Client: What is the target?

Consultant: A DUF3052 domain-containing protein from Janibacter, possibly just one domain of it.

Client: The target sequence is: MTGESTEQGDDIARDAVAKLGFTKEQIVQEYGWDDDVDEALRLAIEDVVGDPIEDESYTGVVDAVILWWRDGDGDLTDALVDTLGTLAEGSSIVLLTPRPGQPEEVDPSEVDEAATTAGLHTSGNVMCSEHWVATRLAARKGVA

The starting nanobody is: EVQLVESGGGLVQAGGSLRLSCVASGITISDDAMAWYRQPPGNERDWVATIVGDKTSYADSVKGRFTVSRDNAKNTLYLQMNSLEPEDTATYYCWDITDNIWGQGTLVTVSS

Backbone model:
């Protein structure tokens, strides 16, 4: 238990995980990992689901995907479509983009357009750290 | 039904000031992360300022001249713009990040 000026990043991450809907025993797959990701958020997700996050090589069915995406990472629509291959019916994608003002900020209108094109809809955003915003994307019902 | 409406834009001389308002209806913005963006003519939309709780942040180009604030009793976000320059000419948009809602924008023109 911390009693000192431990940075509020851990508290923000735990709040974000709750708002993003992660639950015990989910299998979570990660795309777009690089050394700029929010490690506190990743650890908080793993704590809740009870297992390590799977990397892009995982081929089983997953309950959720997290996708780290920065301006310059290519075509966001294609990236979203790629994440649908392993995603279980009724599952969600959590898109992580740099928050407003960061150098690699993604145009928010591009996020909405890419999601729509990929057959997804947005259901809100969570300010999950000093550097990242999480956008919840829901697949259409009956993906099969 | 749910909307953000910006107002307060107009024509102003360089060195002047304007205060933009963004009034929310159908939602309460007091706990939301909120931002201002601007789109100069013929250019992409650029980030201006963000407010999350009591914390504010600003683009380098406006730091020290612009102040974002909110009045929870009026359900309104503000952008105070001082020492305006012609480069500040743009349509200014209010964004409720948390609920992912954009306003329609208000035009600011700064003449030299």
């Amino acid at each position: 238990m911390t009693g000192e000026s431990t940075e509020q990043g851990d508290d923000i991450a735990r709040d974000a995980v709750a708002k993003l809907g992660f639950t015990k025993e989910q299998i979570v797959q990660e795309y777009g990992w690089d050394d700029d990701v929010d490690e506190a958020l990743r650890l908080a997700i793993e704590d809740v689901v009870g297992d390590p996050i799977e990397d892009e090589s995982y081929t089983g069915v997953v309950d959720a995907v997290i996708l780290w995406w920065r301006d310059g990472d290519g075509d966001l629509t294609d990236a979203l479509v790629d994440t649908l291959g392993t995603l279980a019916e009724g599952s969600s994608i959590v898109l992580l983009t740099p928050r407003p003002g960061q150098p690699e900020e993604v145009d928010p209108s591009e996020v909405d357009e890419a999601a729509t094109t990929a057959g997804l809809h947005t259901s809100g955003n969570v300010m999950c750290s000093e550097h990242w915003v999480a956008t919840r994307l829901a697949a259409r019902k009956g993906v099969a | 039904e749910v909307q953000l409406v910006e107002s307060g834009g107009g024509l102003v001389q360089a060195g002047g000031s304007l205060r933009l308002s963004c009034v929310a209806s159908g939602i309460t913005i007091s706990d939301d992360a909120m931002a201002w963006y601007r789109q100069p003519p013929g250019n992409e939309r650029d980030w201006v300022a963000t407010i999350v709780g009591d914390k504010t942040s600003y683009a380098d180009s406006v730091k020290g001249r612009f102040t974002v604030s909110r009045d929870n009793a009026k359900n309104t976000l503000y952008l105070q713009m001082n020492s305006l320059e012609p480069e500040d000419t743009a349509t200014y948009y209010c964004w409720d990040i948390t609920d992912n809602i954009w306003g329609q924008g208000t035009l600011v023109t700064v003449s030299s």

Where is the site?

Consultant: Numbering each chain sequentially, it centres on the target's loop around Pro100, a helix carrying Pro108 and Asp112, and the stretch from Thr122 to Val133. All structures and effects here are a model's predictions, and real binding may differ.

Client: The first mutant is p.Ser57Tyr, in the binder's CDR2. Ser57 has no steady target contact.

Consultant: Predicted affinity falls. The mutant cannot be placed reliably, so the cause is unclear.

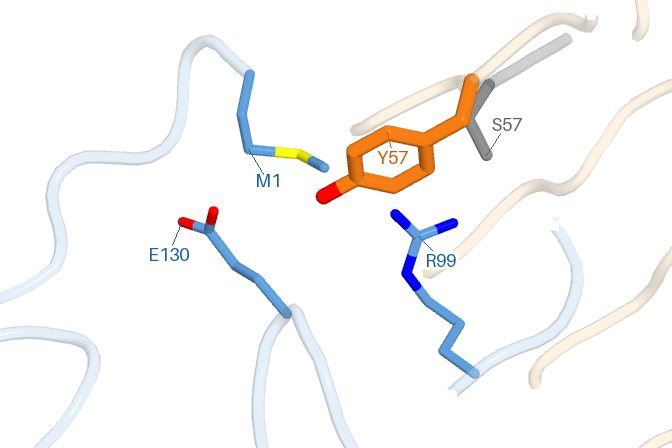
Close-up of p.Ser57Tyr with target Arg99 and Glu130; old side chains are gray, new ones orange and target residues blue. In every panel, a dashed line is a polar contact in that particular model; the text goes by what most predictions agree on, which may be fewer bonds.

Client: What about p.Ser57Asn, p.Ile97Arg and p.Thr98Val together? In CDR3, Ile97 and Thr98 both hydrogen-bond to target Asn125, and Ile97 also packs against it.

Consultant: The modelled interaction gets weaker. The pose is uncertain, and no single edit can be blamed.

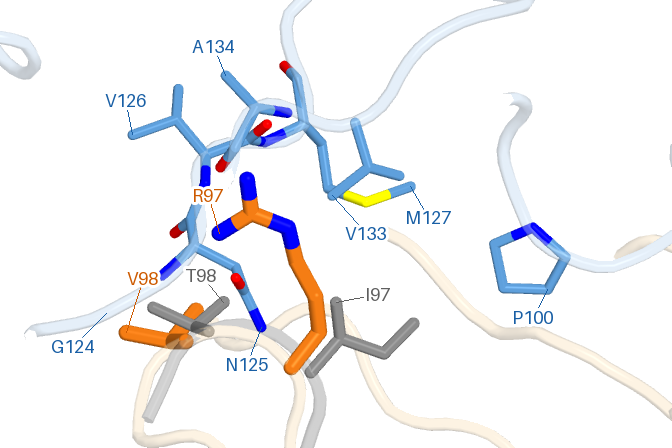
p.Ile97Arg and p.Thr98Val overlaid on the earlier pose, near target Pro100, Asn125 and Met127.

Client: And p.Ile97Leu alone, at that same contact with target Asn125?

Consultant: Predicted binding is weaker. Leucine only moves a branch of the side chain, and without a dependable pose the loss goes unexplained.

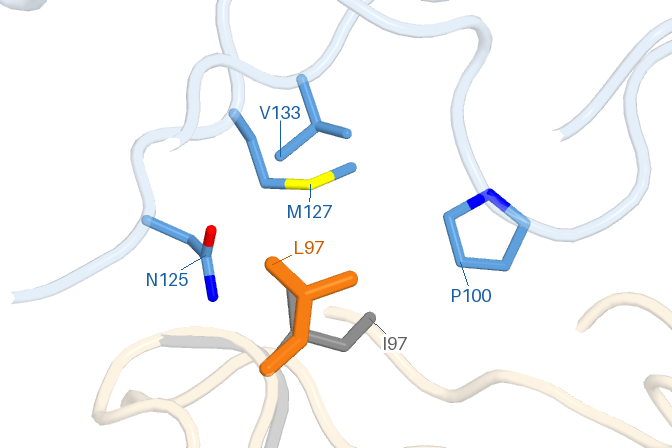
p.Ile97Leu with target Pro100, Asn125, Met127 and Val133.

Client: Binder Trp95 rests on target Pro108. What does p.Trp95Leu do?

Consultant: It lowers predicted affinity and leaves the placement unresolved. Aromatic rings stack well on proline, and leucine probably cannot replace that flat surface.

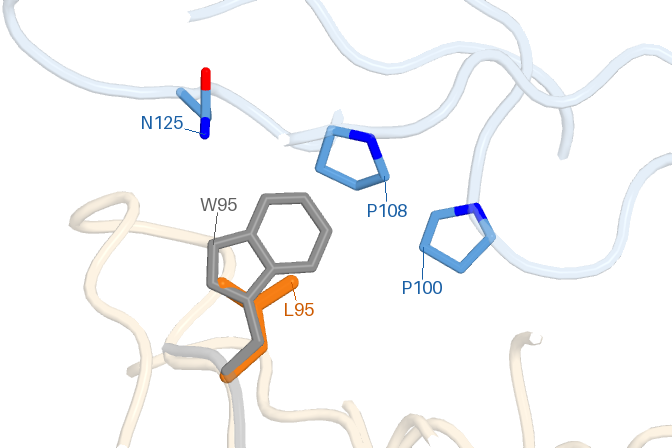
p.Trp95Leu overlaid on the earlier pose, with target Pro100, Pro108 and Asn125.

Client: Next is p.Thr50Tyr. Binder Thr50 grazes target Arg99 and Pro100.

Consultant: The modelled interaction weakens, with no trustworthy pose. Tyrosine may be too bulky here.

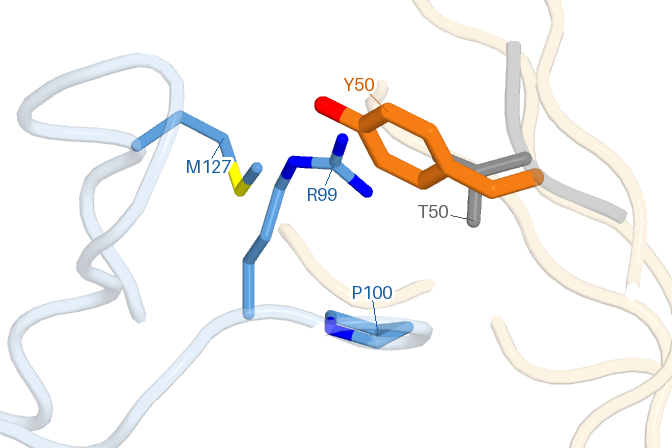
p.Thr50Tyr with target Arg99, Pro100 and Met127.

Client: And p.Val52Trp? Binder Val52 only brushes target Arg99 and Met127.

Consultant: Predicted affinity rises sharply, making this the best design so far. Trp52 packs against target Ile12, Arg99, Met127 and Ser129. Its broad ring likely covers a partly hydrophobic patch that valine scarcely reaches.

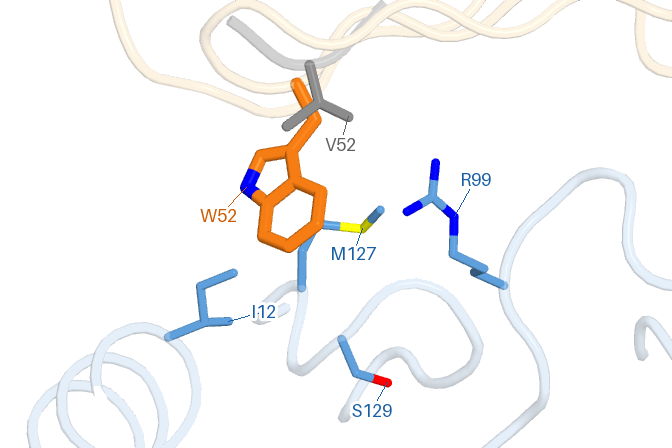
p.Val52Trp with target Ile12, Arg99, Met127 and Ser129.

Client: Keeping Trp52, what about p.Asn100Val? Binder Asn100 hydrogen-bonds to target Asp112 and Thr122.

Consultant: Predicted binding is much weaker, and the pose becomes doubtful. Valine's side chain cannot form hydrogen bonds, which plausibly leaves those polar partners unsatisfied.

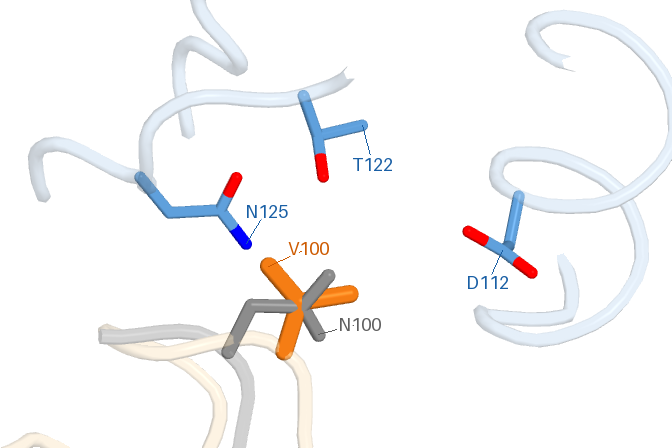
p.Asn100Val with target Asp112, Thr122 and Asn125.

Client: What of p.Trp52Ala, replacing the ring that lies on target Ile12, Arg99, Met127 and Ser129?

Consultant: Predicted affinity falls steeply, and no clear pose emerges. Alanine, like valine, is presumably too small to span the patch.

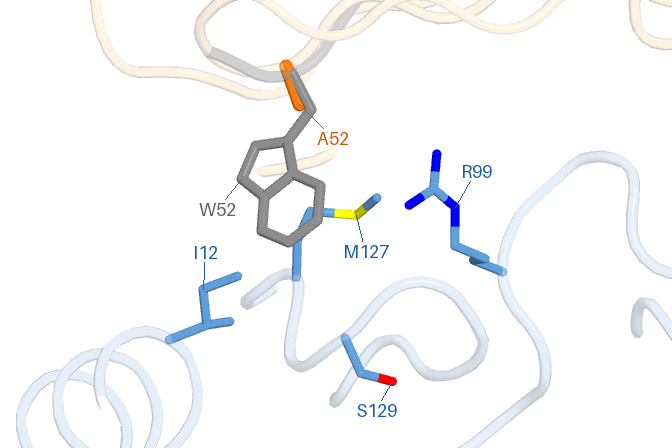
p.Trp52Ala overlaid on the earlier pose, with target Ile12, Arg99, Met127 and Ser129.

Client: Now p.Ser57Tyr with Trp52 present. Here binder Ser57 lightly touches target Arg99.

Consultant: The modelled interaction gets stronger, and this becomes the best design so far. Tyr57 packs on target Arg99 and Glu130 and hydrogen-bonds to Glu130. The same edit hurt the starting design, so Trp52 may settle CDR2 where tyrosine can use its ring and hydroxyl.

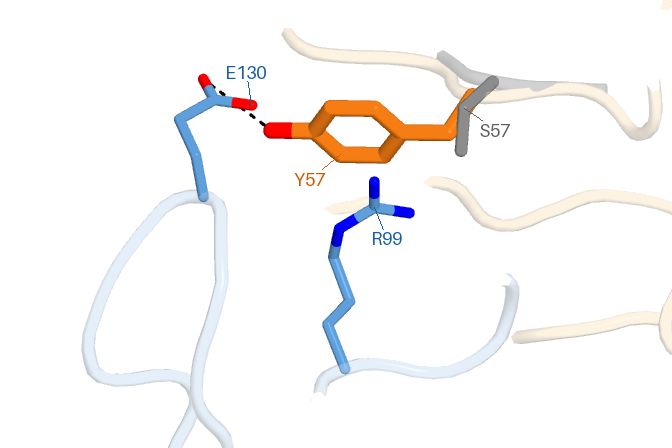
p.Ser57Tyr with target Arg99 and Glu130.

Client: Then p.Trp52Met, p.Tyr57Phe and p.Thr98Leu together? Trp52 covers target Ile12, Met127 and Ser129, Tyr57 meets Arg99 and Glu130, and Thr98 pairs backbones with Asn125.

Consultant: Predicted binding is far weaker, with no convincing placement. Losing the tryptophan ring, the tyrosine hydroxyl or the threonine could each contribute, but this mutant cannot separate them.

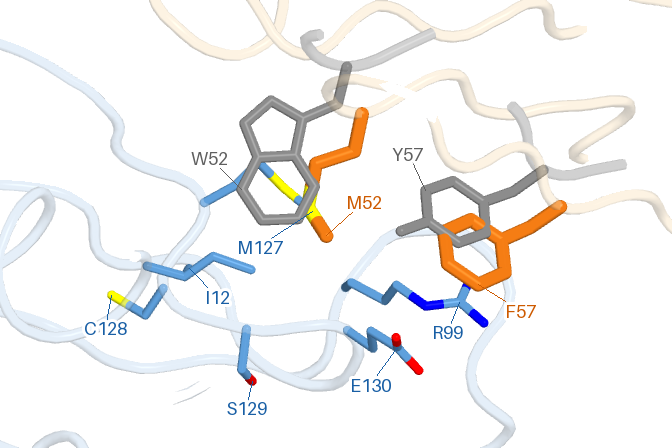
p.Trp52Met and p.Tyr57Phe with target Ile12, Arg99, Met127, Ser129 and Glu130.

Client: How about p.Ala33Thr, p.Tyr58Thr and p.Ile97Leu? Ala33 and Ile97 now pack on target Met127, Ile97 has its backbone bond with Asn125, and Tyr58 makes no lasting contact.

Consultant: Predicted affinity rises, and all three enter the best design so far. Thr33 still meets target Met127, while Thr58 stays out of contact. Leu97 keeps the backbone bond and packs on target Pro100, Asn125 and Val133. That hydrophobic fit may help, but leucine alone hurt the starting design, and no edit can take sole credit.

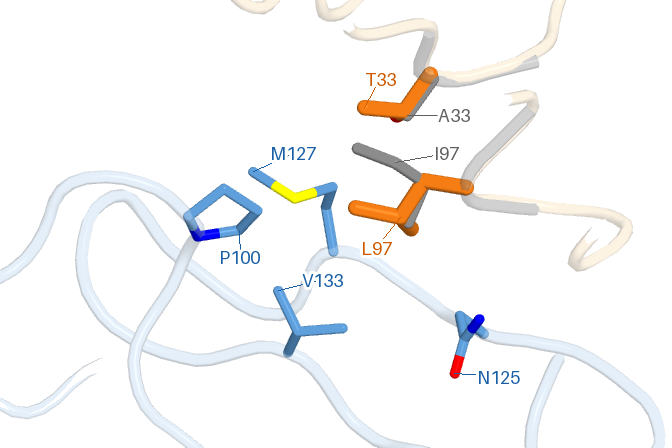
p.Ile97Leu and p.Ala33Thr with target Pro100, Asn125, Met127 and Val133.

Client: What does p.Leu97Ala do to that contact with target Pro100, Asn125 and Val133?

Consultant: The modelled interaction gets much weaker. Ala97 retains backbone bonding with target Asn125 but loses the packing. Hydrogen bonds from binder Tyr37 to target Glu105 and binder Asn100 to target Asp112 also vanish, suggesting that leucine helps seat the wider interface.

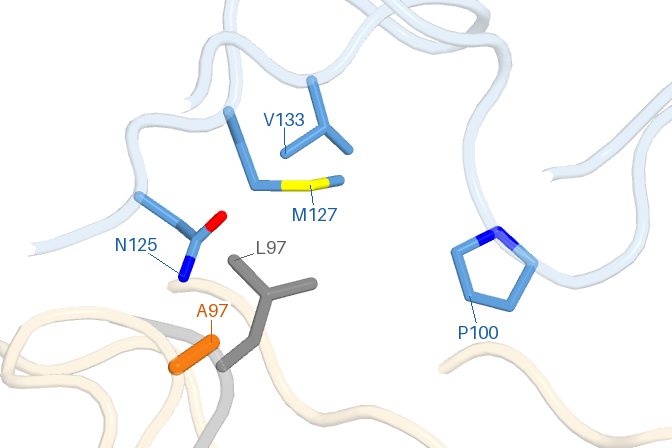
p.Leu97Ala with target Pro100, Asn125, Met127 and Val133.

Client: Consider p.Tyr57Phe, p.Leu97Ile and p.Asn100Glu. Tyr57 engages target Arg99 and Glu130, Leu97 contacts Pro100, Asn125 and Val133, and binder Asn100 bonds to Asp112.

Consultant: Predicted affinity drops a long way, and the pose is unreliable. Glutamate could repel target Asp112, though the lost hydroxyl or altered branching might matter as much.

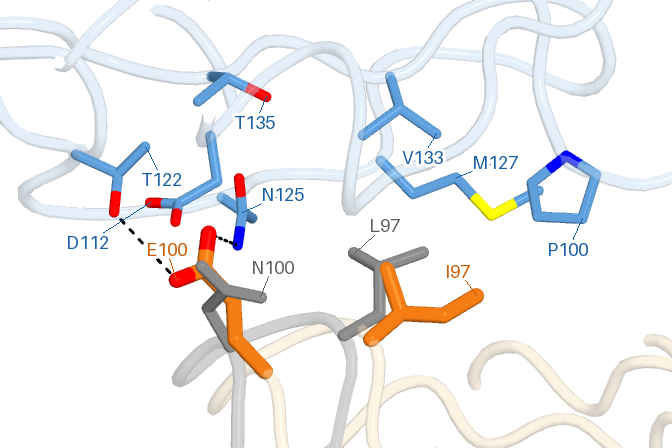
p.Leu97Ile and p.Asn100Glu with target Pro100, Asp112, Asn125 and Val133.

Client: And p.Thr50Ala? Binder Thr50 now just skims target Pro100.

Consultant: Predicted binding is weaker. Ala50 has no steady contact, although binder Trp52 gains packing on target Glu130. Since tyrosine also hurt, threonine's intermediate size may suit this spot.

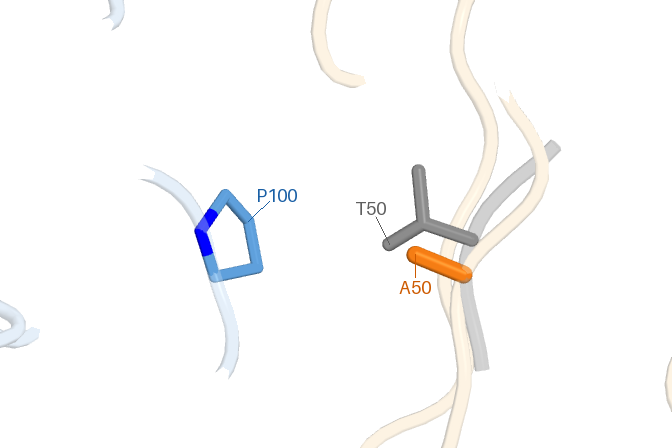
p.Thr50Ala with target Pro100.

Client: What about p.Thr98Ser, where binder Thr98 pairs backbones with target Asn125?

Consultant: Predicted affinity falls markedly. The backbone bond survives, so the contacts do not explain it. Threonine's branching might steady the loop.

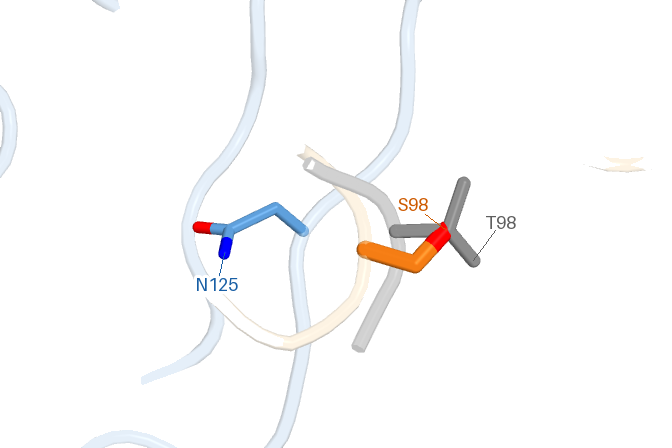
p.Thr98Ser with target Asn125.

Client: Binder Thr33, in CDR1, packs on target Met127. How does p.Thr33Glu fare?

Consultant: The modelled interaction is far weaker. Glu33 keeps that packing and forms a salt bridge with target Arg99, but binder Tyr57 loses its contact with that arginine. The bridge may not repay that loss and the cost of partly burying a charge.

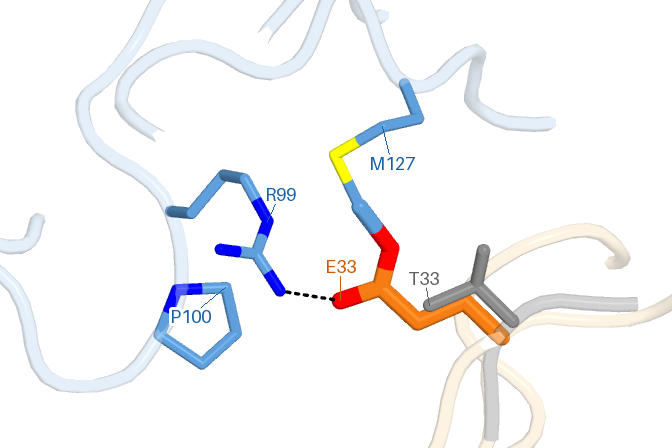
p.Thr33Glu with target Arg99, Pro100 and Met127.

Client: And p.Leu97Pro, again replacing the leucine against target Pro100, Asn125 and Val133?

Consultant: Predicted binding weakens greatly. Pro97 holds only target Asn125, while binder Thr98 and Tyr37 lose their hydrogen bonds. Binder Asp32 gains a salt bridge with target Lys19, and binder Trp95 reaches Asn125. Proline probably reshapes the loop while filling less space than leucine.

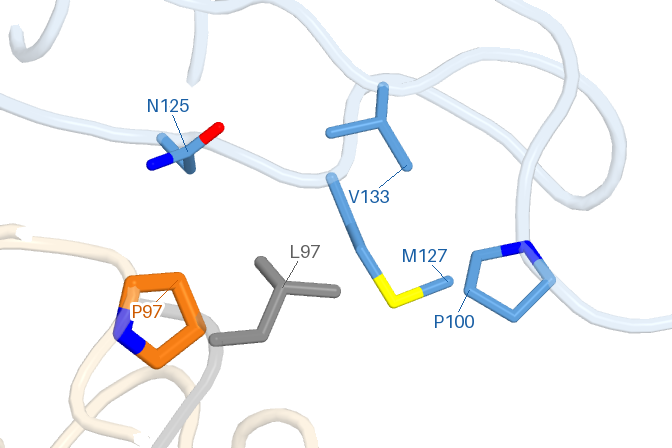
p.Leu97Pro with target Pro100, Asn125, Met127 and Val133.

Client: What does p.Thr98Phe do at the backbone pairing with target Asn125?

Consultant: Predicted affinity falls substantially. Phe98 still hydrogen-bonds to Asn125, but no longer backbone to backbone, and binder Leu97 leaves target Pro100. Binder Arg45, Trp52 and Trp95 gain contacts with target Ser109, Glu130 and Pro100, respectively, which suggests the bulky ring shifts the fit.

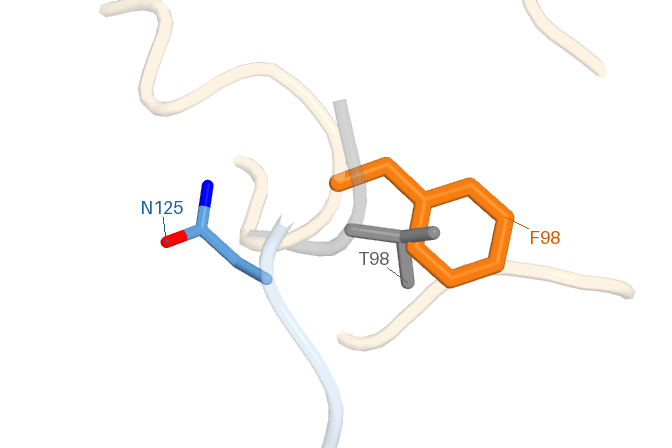
p.Thr98Phe with target Asn125.

Client: Which design is best overall?

Consultant: The one carrying p.Ala33Thr, p.Val52Trp, p.Ser57Tyr, p.Tyr58Thr and p.Ile97Leu. Its predicted binding is far stronger than the starting design's, with moderate confidence in the interface.

Its sequence is: EVQLVESGGGLVQAGGSLRLSCVASGITISDDTMAWYRQPPGNERDWVATIWGDKTYTADSVKGRFTVSRDNAKNTLYLQMNSLEPEDTATYYCWDLTDNIWGQGTLVTVSS

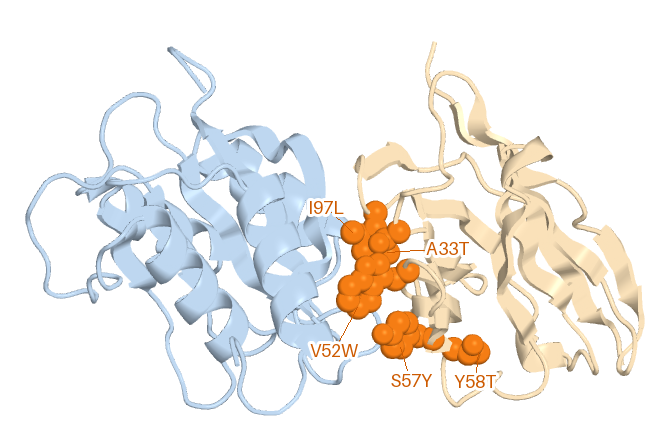
The final complex, with the target pale blue, the binder pale orange and side chains that differ from the start as orange spheres.

Client: So what does this target want from a binder?

Consultant: In CDR2, the predictions favor tryptophan at 52 over target Ile12, Met127 and Ser129 and, given that, tyrosine at 57 against target Arg99 and Glu130. In CDR3, they favor Trp95 on target Pro108, Leu97 against target Pro100 and Val133 in this background, Thr98 pairing backbones with target Asn125, and a neutral hydrogen-bonding Asn100 facing target Asp112. Modest, uncharged side chains suit binder positions 33 and 50.

Other modelled contacts go untested: binder Tyr37 hydrogen-bonds to target Glu105, binder Arg45 and Lys55 form salt bridges with target Asp107 and Glu130, and binder Trp47 and Trp102 cover target Pro100 and Pro108.

The predictions argue against shrinking binder positions 52, 95 or 97, proline at 97, glutamate at 33, valine at 100, and making either Thr50 or Thr98 smaller or much bulkier, even when new contacts appear.